# Mutating a minibinder against a Fulvivirga dienelactone hydrolase family protein

A loop proline, with a glutamine and a valine nearby, marks the site where a 90-residue minibinder lays its third helix on the target, a dienelactone hydrolase family protein from Fulvivirga. All structures and binding effects here come from computation, not measurement.

Target sequence: MRKIVKLLFLLLFASSVLHAQNTLDQNITICQTSATESFALFASNETFKKEHMNPIPFHYKEQAGKMITFETPDGKKASAYLVKANTDIDNYIFIFHEWWGLNDYIKKEADKYWHGFNKNINILAIDLYDGKLATTREEASKLVSSVTTERAESIIKGAVTFTGISSEIGTLGWCFGGGWALQAAMIAGEQAQGAVMYYGMPEKDENKIAKIEFPVLGIFAEKDGHITPEIVNTFEEDMKSASKSVEIHFYDAVHAFANPSNPDYDKNAADDAYHKSIGFLKRVLD

Starting binder: MAGERLSYEEALRVLNEPAPTPAERYHEIYRAVLSAAGLDTDSVEPPDNDDPKYTEGYLRFLLRKTLRRMRRAGGDPDDIEFIEDVLEVV

Predicted complex (target, then binder):
């Protein structure tokens, strides 16, 4: 109810601002930009795009999981890569892909976490792009821009429903998916046990931060020109001021350092971050 | 409780112990709540001295997780209400 009222207020405010723009001068979008919308804006930035190399092609042959579909509240089906626990357990990790989409690199990473839990975990790698993939940064920028908040939230709500009301859910994601990992844990409500965010746009709204009731692990790059240390330190301060559980780690690396499809992949930093991430997820899902 | 006093040796030990960190205090509160609700405390690992994950928010997380599991298992309503009351003041 409170989120619905807040959404209605934002819609009324946005309508008034848009009307004023049409009659006066264009001064516009700033107060309505969510964390995930902020990422879409800088993902369209030419400097950001030039800093990213297209992914190295990869075919992952030994998938432990399979693609599934599920219903969502908007009436459209969605899909995910599911790796089922080999035990009768209700614990899930939701994985959110980078701006390249749910590609074979992400499926391999899903299997890695499943193995790291000794197969005693369900992994659901959620497709936010409705089956599309990007192999160039221009395609990736377009795909990020095409994802509406409403559709992404509908997909996540569908995924939570798919796991059942008894499930306990941890989230994990990188870049584009790092921001959505945090938002997905907020959407999962009482089922959320923790969120791991790699170099994603953090939550900026102090009212939303006040409602976070799960631990957050943040993995960031000191040399990130877009998800800067200043942005991250503000998020950490906002979380701490609200007495929330947050753990932030910076690596001496650039944005997307943990993505093996990236020529700037930093194996030592990625391995250390993985160790922290899986330890965190094991703790919060225990 | 009234009239009970620390021995001299106990007083010296208390005076010489480092004060508990915030993490240790939150952990002690959590164990006390579990104990009062008749739940097992032996599997709850103590934090390292200054473990940064043990905040007030982490305490609330642990209590909410416990409460969710108790409700799902059909736990004692009085114990459920007790933990709900603790969550309102933490």
């Amino acid at each position: 109810m409170r989120k619905i009222v807040k959404l209605l207020f934002l819609l009324l405010f946005a309508s008034s601002v848009l009307h004023a723009q049409n009659t006066l001068d264009q001064n516009i979008t700033i107060c309505q930009t969510s964390a995930t919308e902020s990422f879409a804006l800088f993902a369209s930035n030419e400097t950001f795009k030039k800093e990213h190399m297209n992914p190295i092609p990869f075919h992952y042959k030994e998938q432990a999981g399979k693609m599934i579909t599920f219903e969502t509240p908007d009436g459209k089906k969605a899909s995910a890569y599911l790796v089922k626990a080999n035990t009768d357990i209700d614990n899930y990790i939701f994985i959110f892909h980078e701006w390249w989409g749910l590609n074979d690199y992400i499926k391999k990473e899903a299997d890695k976490y499943w193995h790291g839990f000794n197969k005693n975990i369900n992994i659901l790698a959620i497709d936010l792009y409705d089956g599309k993939l990007a192999t160039t940064r221009e395609e990736a920028s377009k795909l990020v821009s095409s994802v509406t908040t409403e559709r992404a939230e509908s997909i996540i709500k569908g995924a939570v429903t798919f796991t059942g009301i008894s499930s306990e859910i941890g989230t994990l994601g990188w870049c584009f998916g790092g921001g959505w990992a945090l938002q997905a844990a907020m959407i999962a409500g009482e089922q959320a046990q923790g969120a791991v965010m790699y170099y994603g746009m953090p939550e900026k709204d102090e009212n939303k931060i006040a409602k976070i009731e799960f631990p957050v692990l943040g993995i960031f790059a000191e040399k990130d020109g877009h998800i800067t240390p200043e942005i991250v330190n503000t998020f950490e301060e906002d979380m701490k001021s609200a007495s929330k559980s947050v753990e932030i780690h910076f690596y001496d690396a650039v944005h997307a350092f943990a993505n093996p499809s990236n020529p700037d992949y930093d194996k030592n930093a990625a391995d250390d971050a993985y160790h922290k991430s899986i330890g965190f997820l094991k703790r919060v899902l225990d | 409780m009234a009239g009970e006093r620390l021995s001299y040796e106990e007083a010296l030990r208390v005076l010489n112990e480092p004060a508990p960190t915030p993490a240790e205090r939150y952990h002690e509160i959590y164990r006390a709540v579990l104990s009062a609700a008749g739940l097992d405390t032996d599997s709850v690992e103590p934090p390292d001295n200054d473990d940064p994950k043990y905040t007030e928010g982490y305490l609330r997380f642990l209590l909410r997780k416990t409460l969710r599991r108790m409700r799902r298992a059909g736990g004692d309503p009085d114990d459920i209400e007790f933990i709900e009351d603790v969550l309102e003041v933490v």

Each step mutates the parent, meaning the best design so far, and only an improvement replaces it.

1. F61R replaces a helix 3 phenylalanine that rests on the target's Q193, P215 and V284. With it applied, predicted binding is greatly reduced. The binder finds no reliable placement, probably because a charged side chain suits the nonpolar proline and valine poorly.

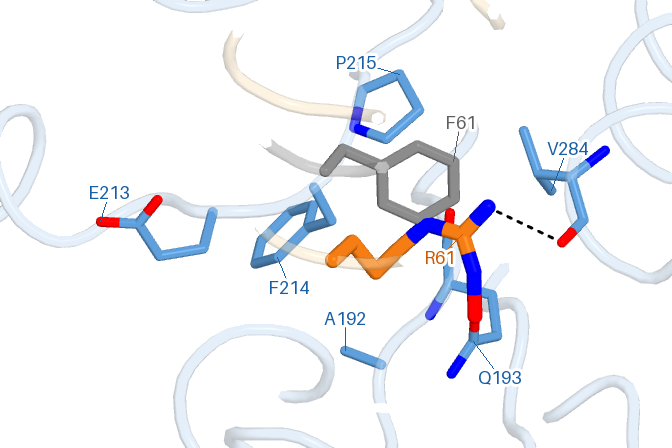
F61R, with the old side chain in gray, the new one in orange, and target residues including Q193, P215 and V284 in blue. In every panel, a dashed line is a polar contact in that particular model; the text counts only contacts that most of the models share.

2. F61V changes the same ring, while R69N replaces an arginine that pairs with target E168 and hydrogen-bonds to the D286 backbone. The pair is expected to lower affinity sharply. No convincing complex forms. Both shorter side chains may fall short of their partners, but their effects cannot be separated.

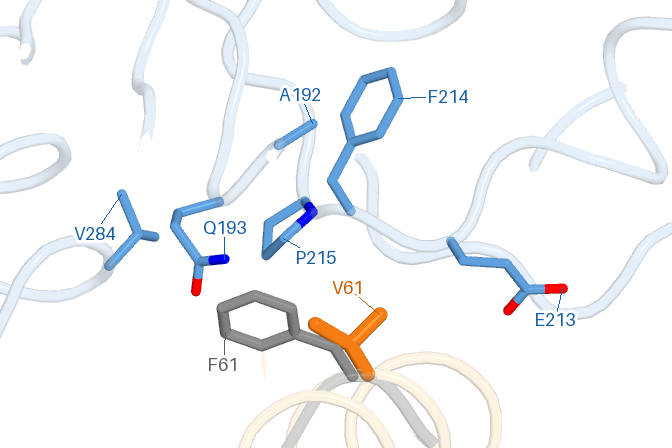
F61V, overlaid on the parent's pose, beside target Q193, P215 and V284.

3. P47L alters a loop proline with no stable target contact. Predicted binding afterwards is about unchanged, so the parent stays. The leucine finds no lasting partner either, which may explain the indifference.

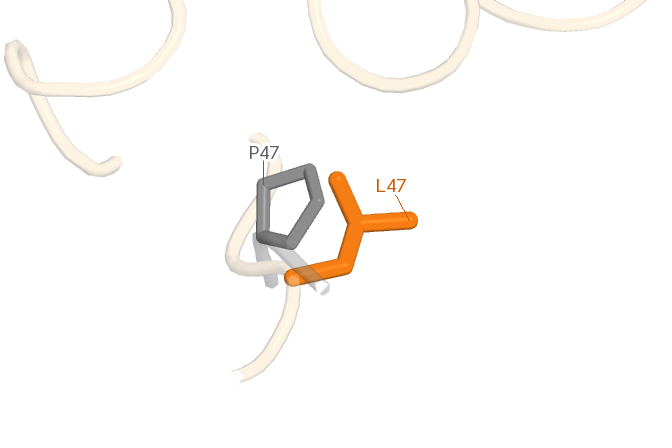
P47L, with the parent overlaid on the new pose and no target residue near enough to draw.

4. F61M puts methionine in place of the ring lying on target Q193, P215 and V284. The modelled hold on the target becomes far looser. There is no dependable pose, suggesting that hydrophobicity alone cannot substitute for a flat, rigid ring.

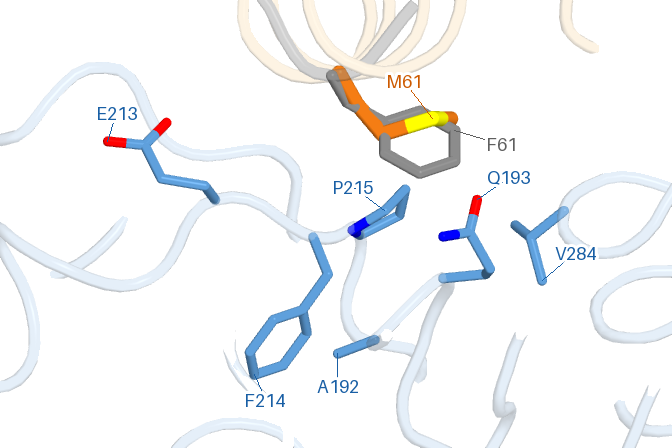
F61M, overlaid on the parent's pose, near target Q193, P215 and V284.

5. Y58F removes the hydroxyl from a helix 3 tyrosine lying against target P215 and S245. With this mutation, binding is predicted to be reduced. The ring keeps both partners, and binder L59 gains contact with target F13. The hydroxyl seems useful, but the contacts do not show why.

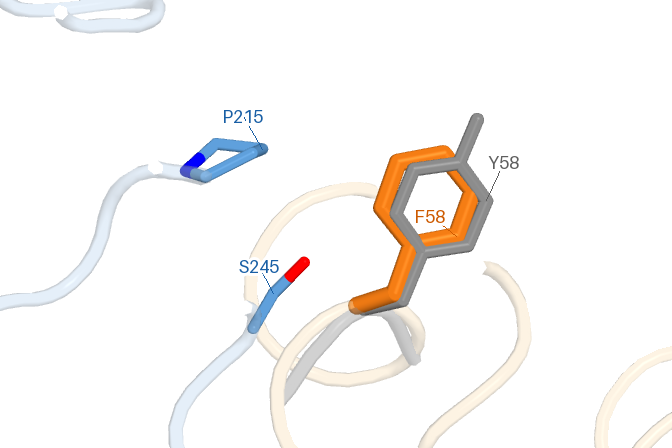
Y58F beside target P215 and S245, with the parent overlaid on the new pose.

6. K53H replaces a helix 3 lysine that lies against target R283 and hydrogen-bonds through its backbone to S245. The mutation is expected to raise affinity, and it is carried forward. H53 settles against target E247, while binder F82 meets target L10. Relief of the repulsion between lysine and arginine is a plausible cause.

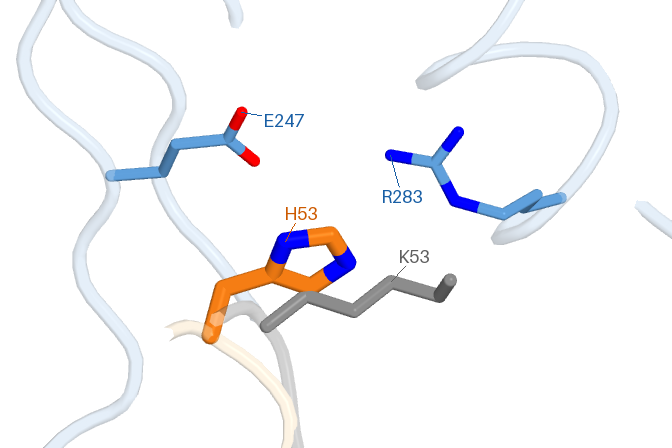
K53H near target E247 and R283, with the parent overlaid on the new pose.

7. E56P changes a helix 3 glutamate that only grazes target L18 and S243. Computed binding after the change is reduced. The proline brushes S243 and the binder shifts. Its R25 and I29 reach target L12, and I29 also meets F9, but its A32, D76 and D78 release target F9, R2 and K6, respectively. Proline, lacking a backbone NH, may disturb the helix.

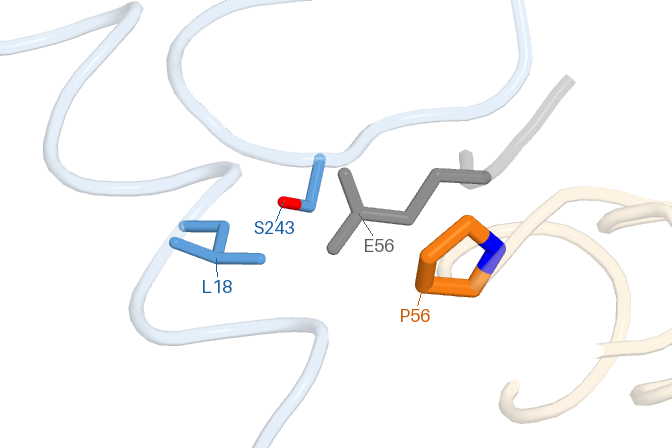
E56P beside target L18 and S243.

8. R68Q replaces a helix 3 arginine that pairs with target E168 and lies along E190 and Q191, and V90I enlarges the last residue, which touches target F13. The predicted effect is a looser hold. I90 keeps its partner, and Q68 hydrogen-bonds to the target's E190 backbone but forms no salt bridge. Binder D78 and D79 also lose target K6. The missing positive charge is a likely cause, though it is not tested alone.

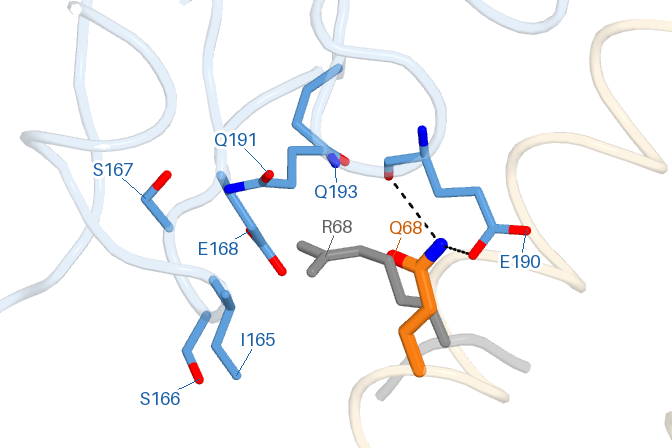
R68Q among target residues including E168, E190 and Q191.

9. P47L returns at the loop position with no stable contact, alongside E56Q at the glutamate grazing target L18 and S243. With both applied, predicted binding is enhanced, and both enter the parent. L47 stays free, while Q56 rests on target S243 and hydrogen-bonds to it. The pose shifts: binder D51 forms a salt bridge with target K240, and H53 leaves target E247 to lie on K240 and bond to its backbone. Binder D78 and D79 release target K6. Step 3 points toward the glutamine as the useful change, although that was a different parent.

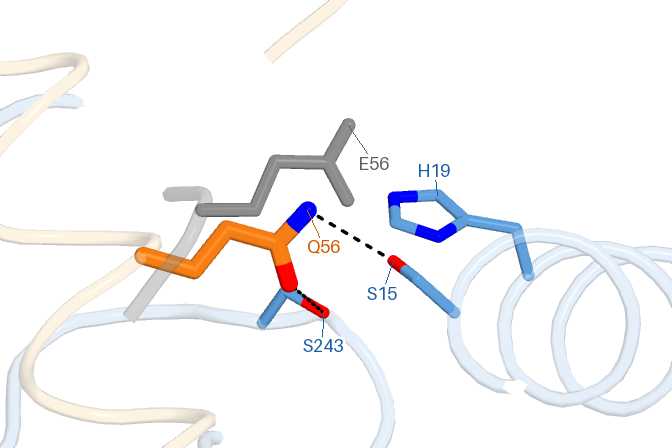
E56Q near target S15, H19 and S243, with the previous parent overlaid on the new pose.

10. H53F replaces the histidine now touching target K240 and bonding to its backbone. This is expected to lower affinity. The phenylalanine contacts target K240 and S243, but its ring cannot supply the hydrogen bond, which probably accounts for the loss.

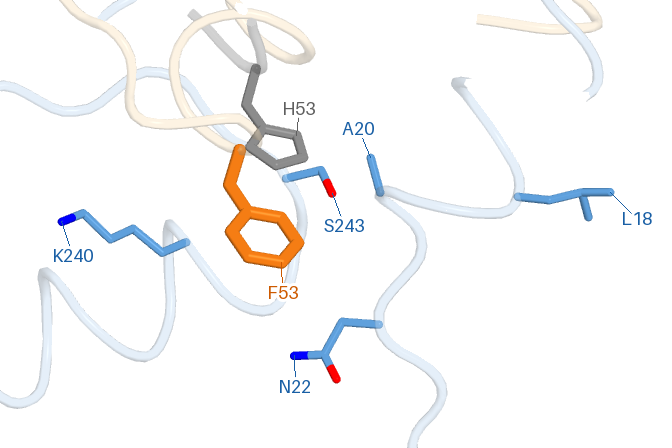
H53F with target residues including K240 and S243.

11. Y58E replaces the ring on target P215 and S245, and R69E reverses the charge facing target E168 and the D286 backbone. Modelled binding afterwards is greatly reduced. No trustworthy pose emerges. Lost ring packing and repulsion from E168 could each contribute.

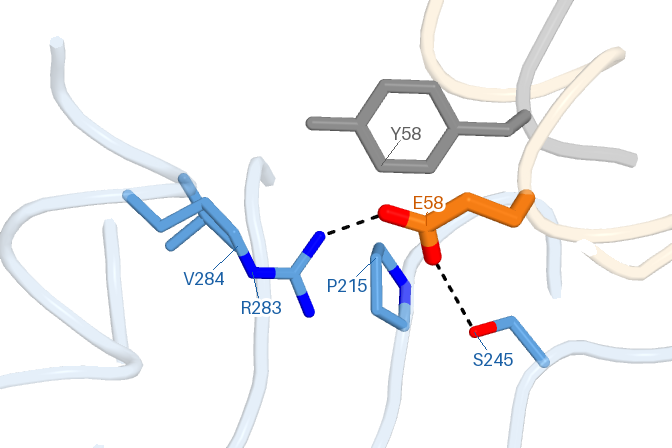
Y58E near target P215, S245, R283 and V284.

12. H53W puts tryptophan in place of the histidine bonded to the target's K240 backbone. The computed hold is far looser. W53 still touches K240, but the hydrogen bond disappears and the binder moves. Extra bulk may explain why it fares worse than phenylalanine.

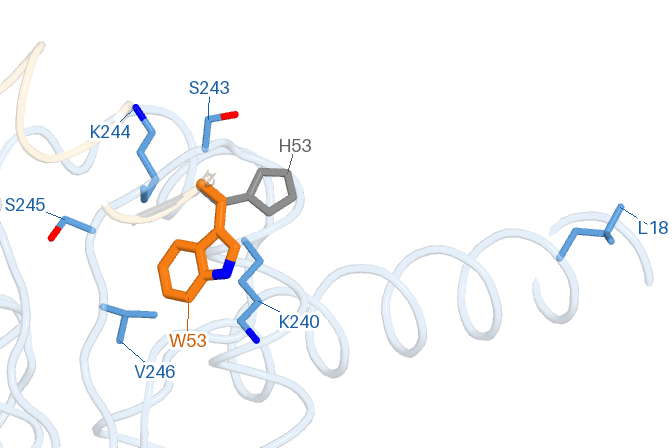
H53W with target residues including K240, S243 and V246.

13. Y58L and F61Y alter both rings around target P215, the first also touching S245 and the second Q193 and V284. With these applied, predicted binding falls steeply. The binder has no well-defined position. Leucine may cover too little surface, or the added hydroxyl may fit poorly, and this step cannot distinguish them.

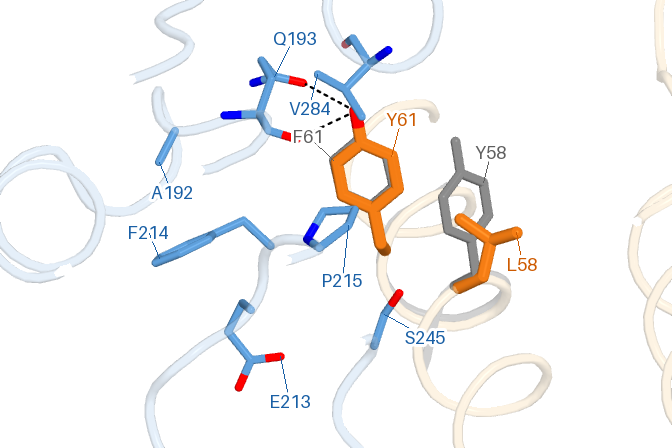
F61Y and Y58L around target Q193, P215, S245 and V284.

14. N16A trims a helix 1 residue that skims target L12, and Y54D replaces a helix 3 ring lying on target S245 and V246. Together they are expected to lower affinity. A16 has no lasting contact, while D54 hydrogen-bonds to target S245 and the V246 backbone. Binder K65 loses its bond to target Q193, and binder R72 leaves target I165. The new hydrogen bonds may not repay the lost packing.

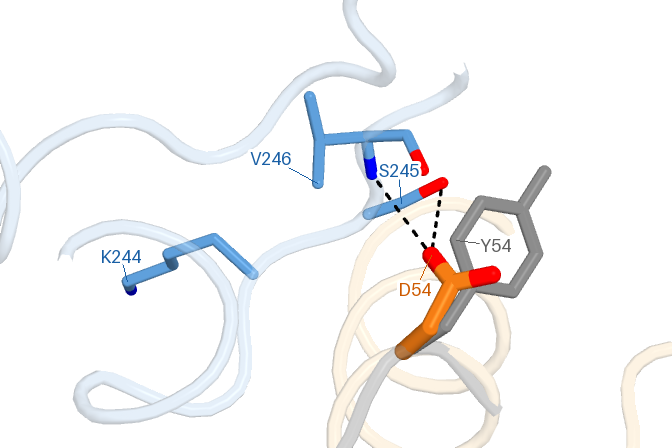
Y54D beside target K244, S245 and V246, with the parent overlaid on the new pose.

15. E24L in helix 2 and T55M in helix 3 change residues with no persistent target contact. Predicted binding afterwards is improved, and both are kept. The pose shifts, yet neither new side chain steadily engages the target, so the contacts leave this gain unexplained.

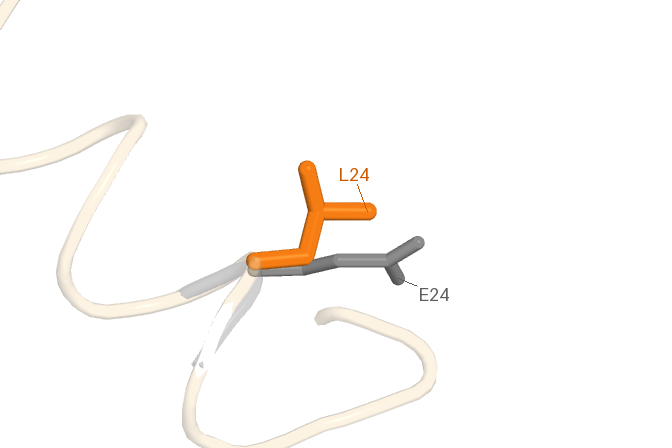
E24L, with the previous parent overlaid on the new pose and no target residue near enough to draw.

16. L47Y replaces the loop leucine, which now rests on target R283, and Y54W enlarges the ring on target S245 and V246. The modelled effect is a looser hold. Y47 hydrogen-bonds to target E247 and R283, and W54 keeps the same neighbours. Binder R72 trades target I165 for bonds to S166 and E168, while binder K65 stops packing against target Q193. These mixed changes offer no clear explanation.

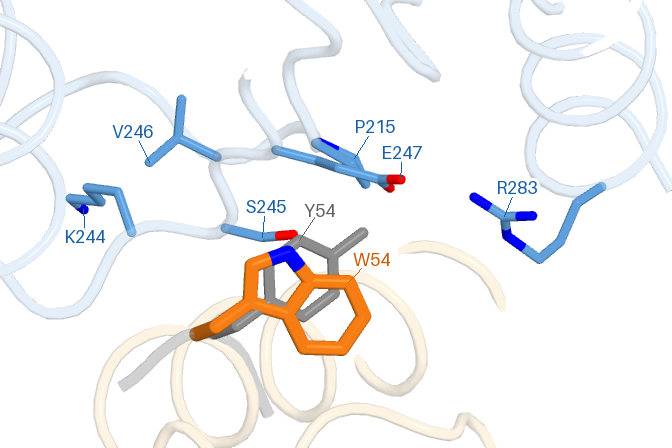
Y54W with target residues including S245, V246 and E247.

17. F61R is tried on the current parent, where the ring still covers target Q193, P215 and V284. With it applied, binding is predicted to be greatly reduced. Again no reliable complex appears, suggesting that the gains elsewhere cannot compensate for losing this ring.

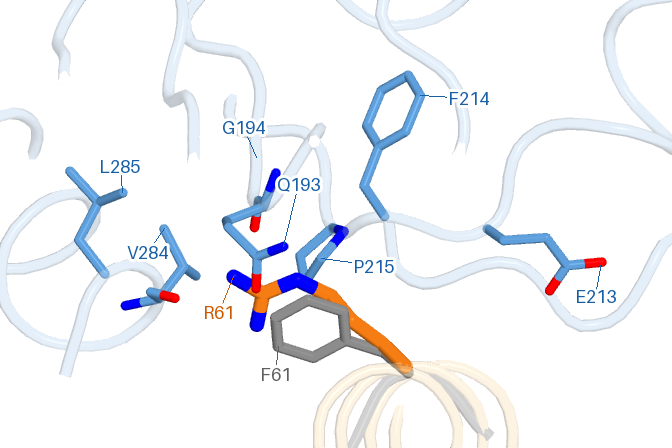
F61R, overlaid on the parent's pose, near target Q193, P215, V284 and L285.

The best design comes from step 15 and carries E24L, P47L, K53H, T55M and E56Q. It is predicted to bind far better than the start, with a confidently modelled interface.

Final binder: MAGERLSYEEALRVLNEPAPTPALRYHEIYRAVLSAAGLDTDSVEPLDNDDPHYMQGYLRFLLRKTLRRMRRAGGDPDDIEFIEDVLEVV

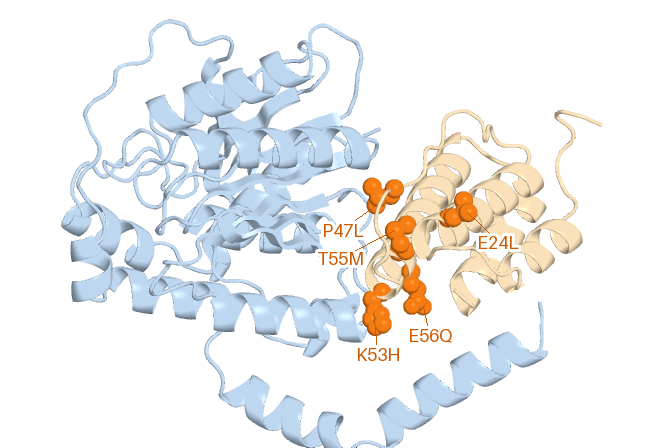
The final complex, with the target in pale blue, the binder in pale orange, and side chains that differ from the start as orange spheres.

The predictions favor a helix that presents F61 and Y58 to the target's P215. Every replacement of F61, alone or paired, loses a reliable pose, and position 58 prefers tyrosine even to phenylalanine. Nearby, binder Y54 lies along target S245 and V246, although its alternatives are tested only in pairs.

Toward target K240 and S243, the models favor moderately sized, neutral hydrogen-bonding side chains, histidine at binder position 53 and probably glutamine at 56, with binder D51 supplying a salt bridge. Farther along the helix they appear to favor positive charge: binder R64 pairs with target E213, R68 and R69 pair with target E168, and K65 bonds to the target's C-terminal backbone. None of these basic residues is tested alone.

The predictions argue against lysine or larger aromatic rings at binder position 53, proline at 56, and charge facing the target's P215. Added hydrogen bonds do not by themselves guarantee better predicted binding.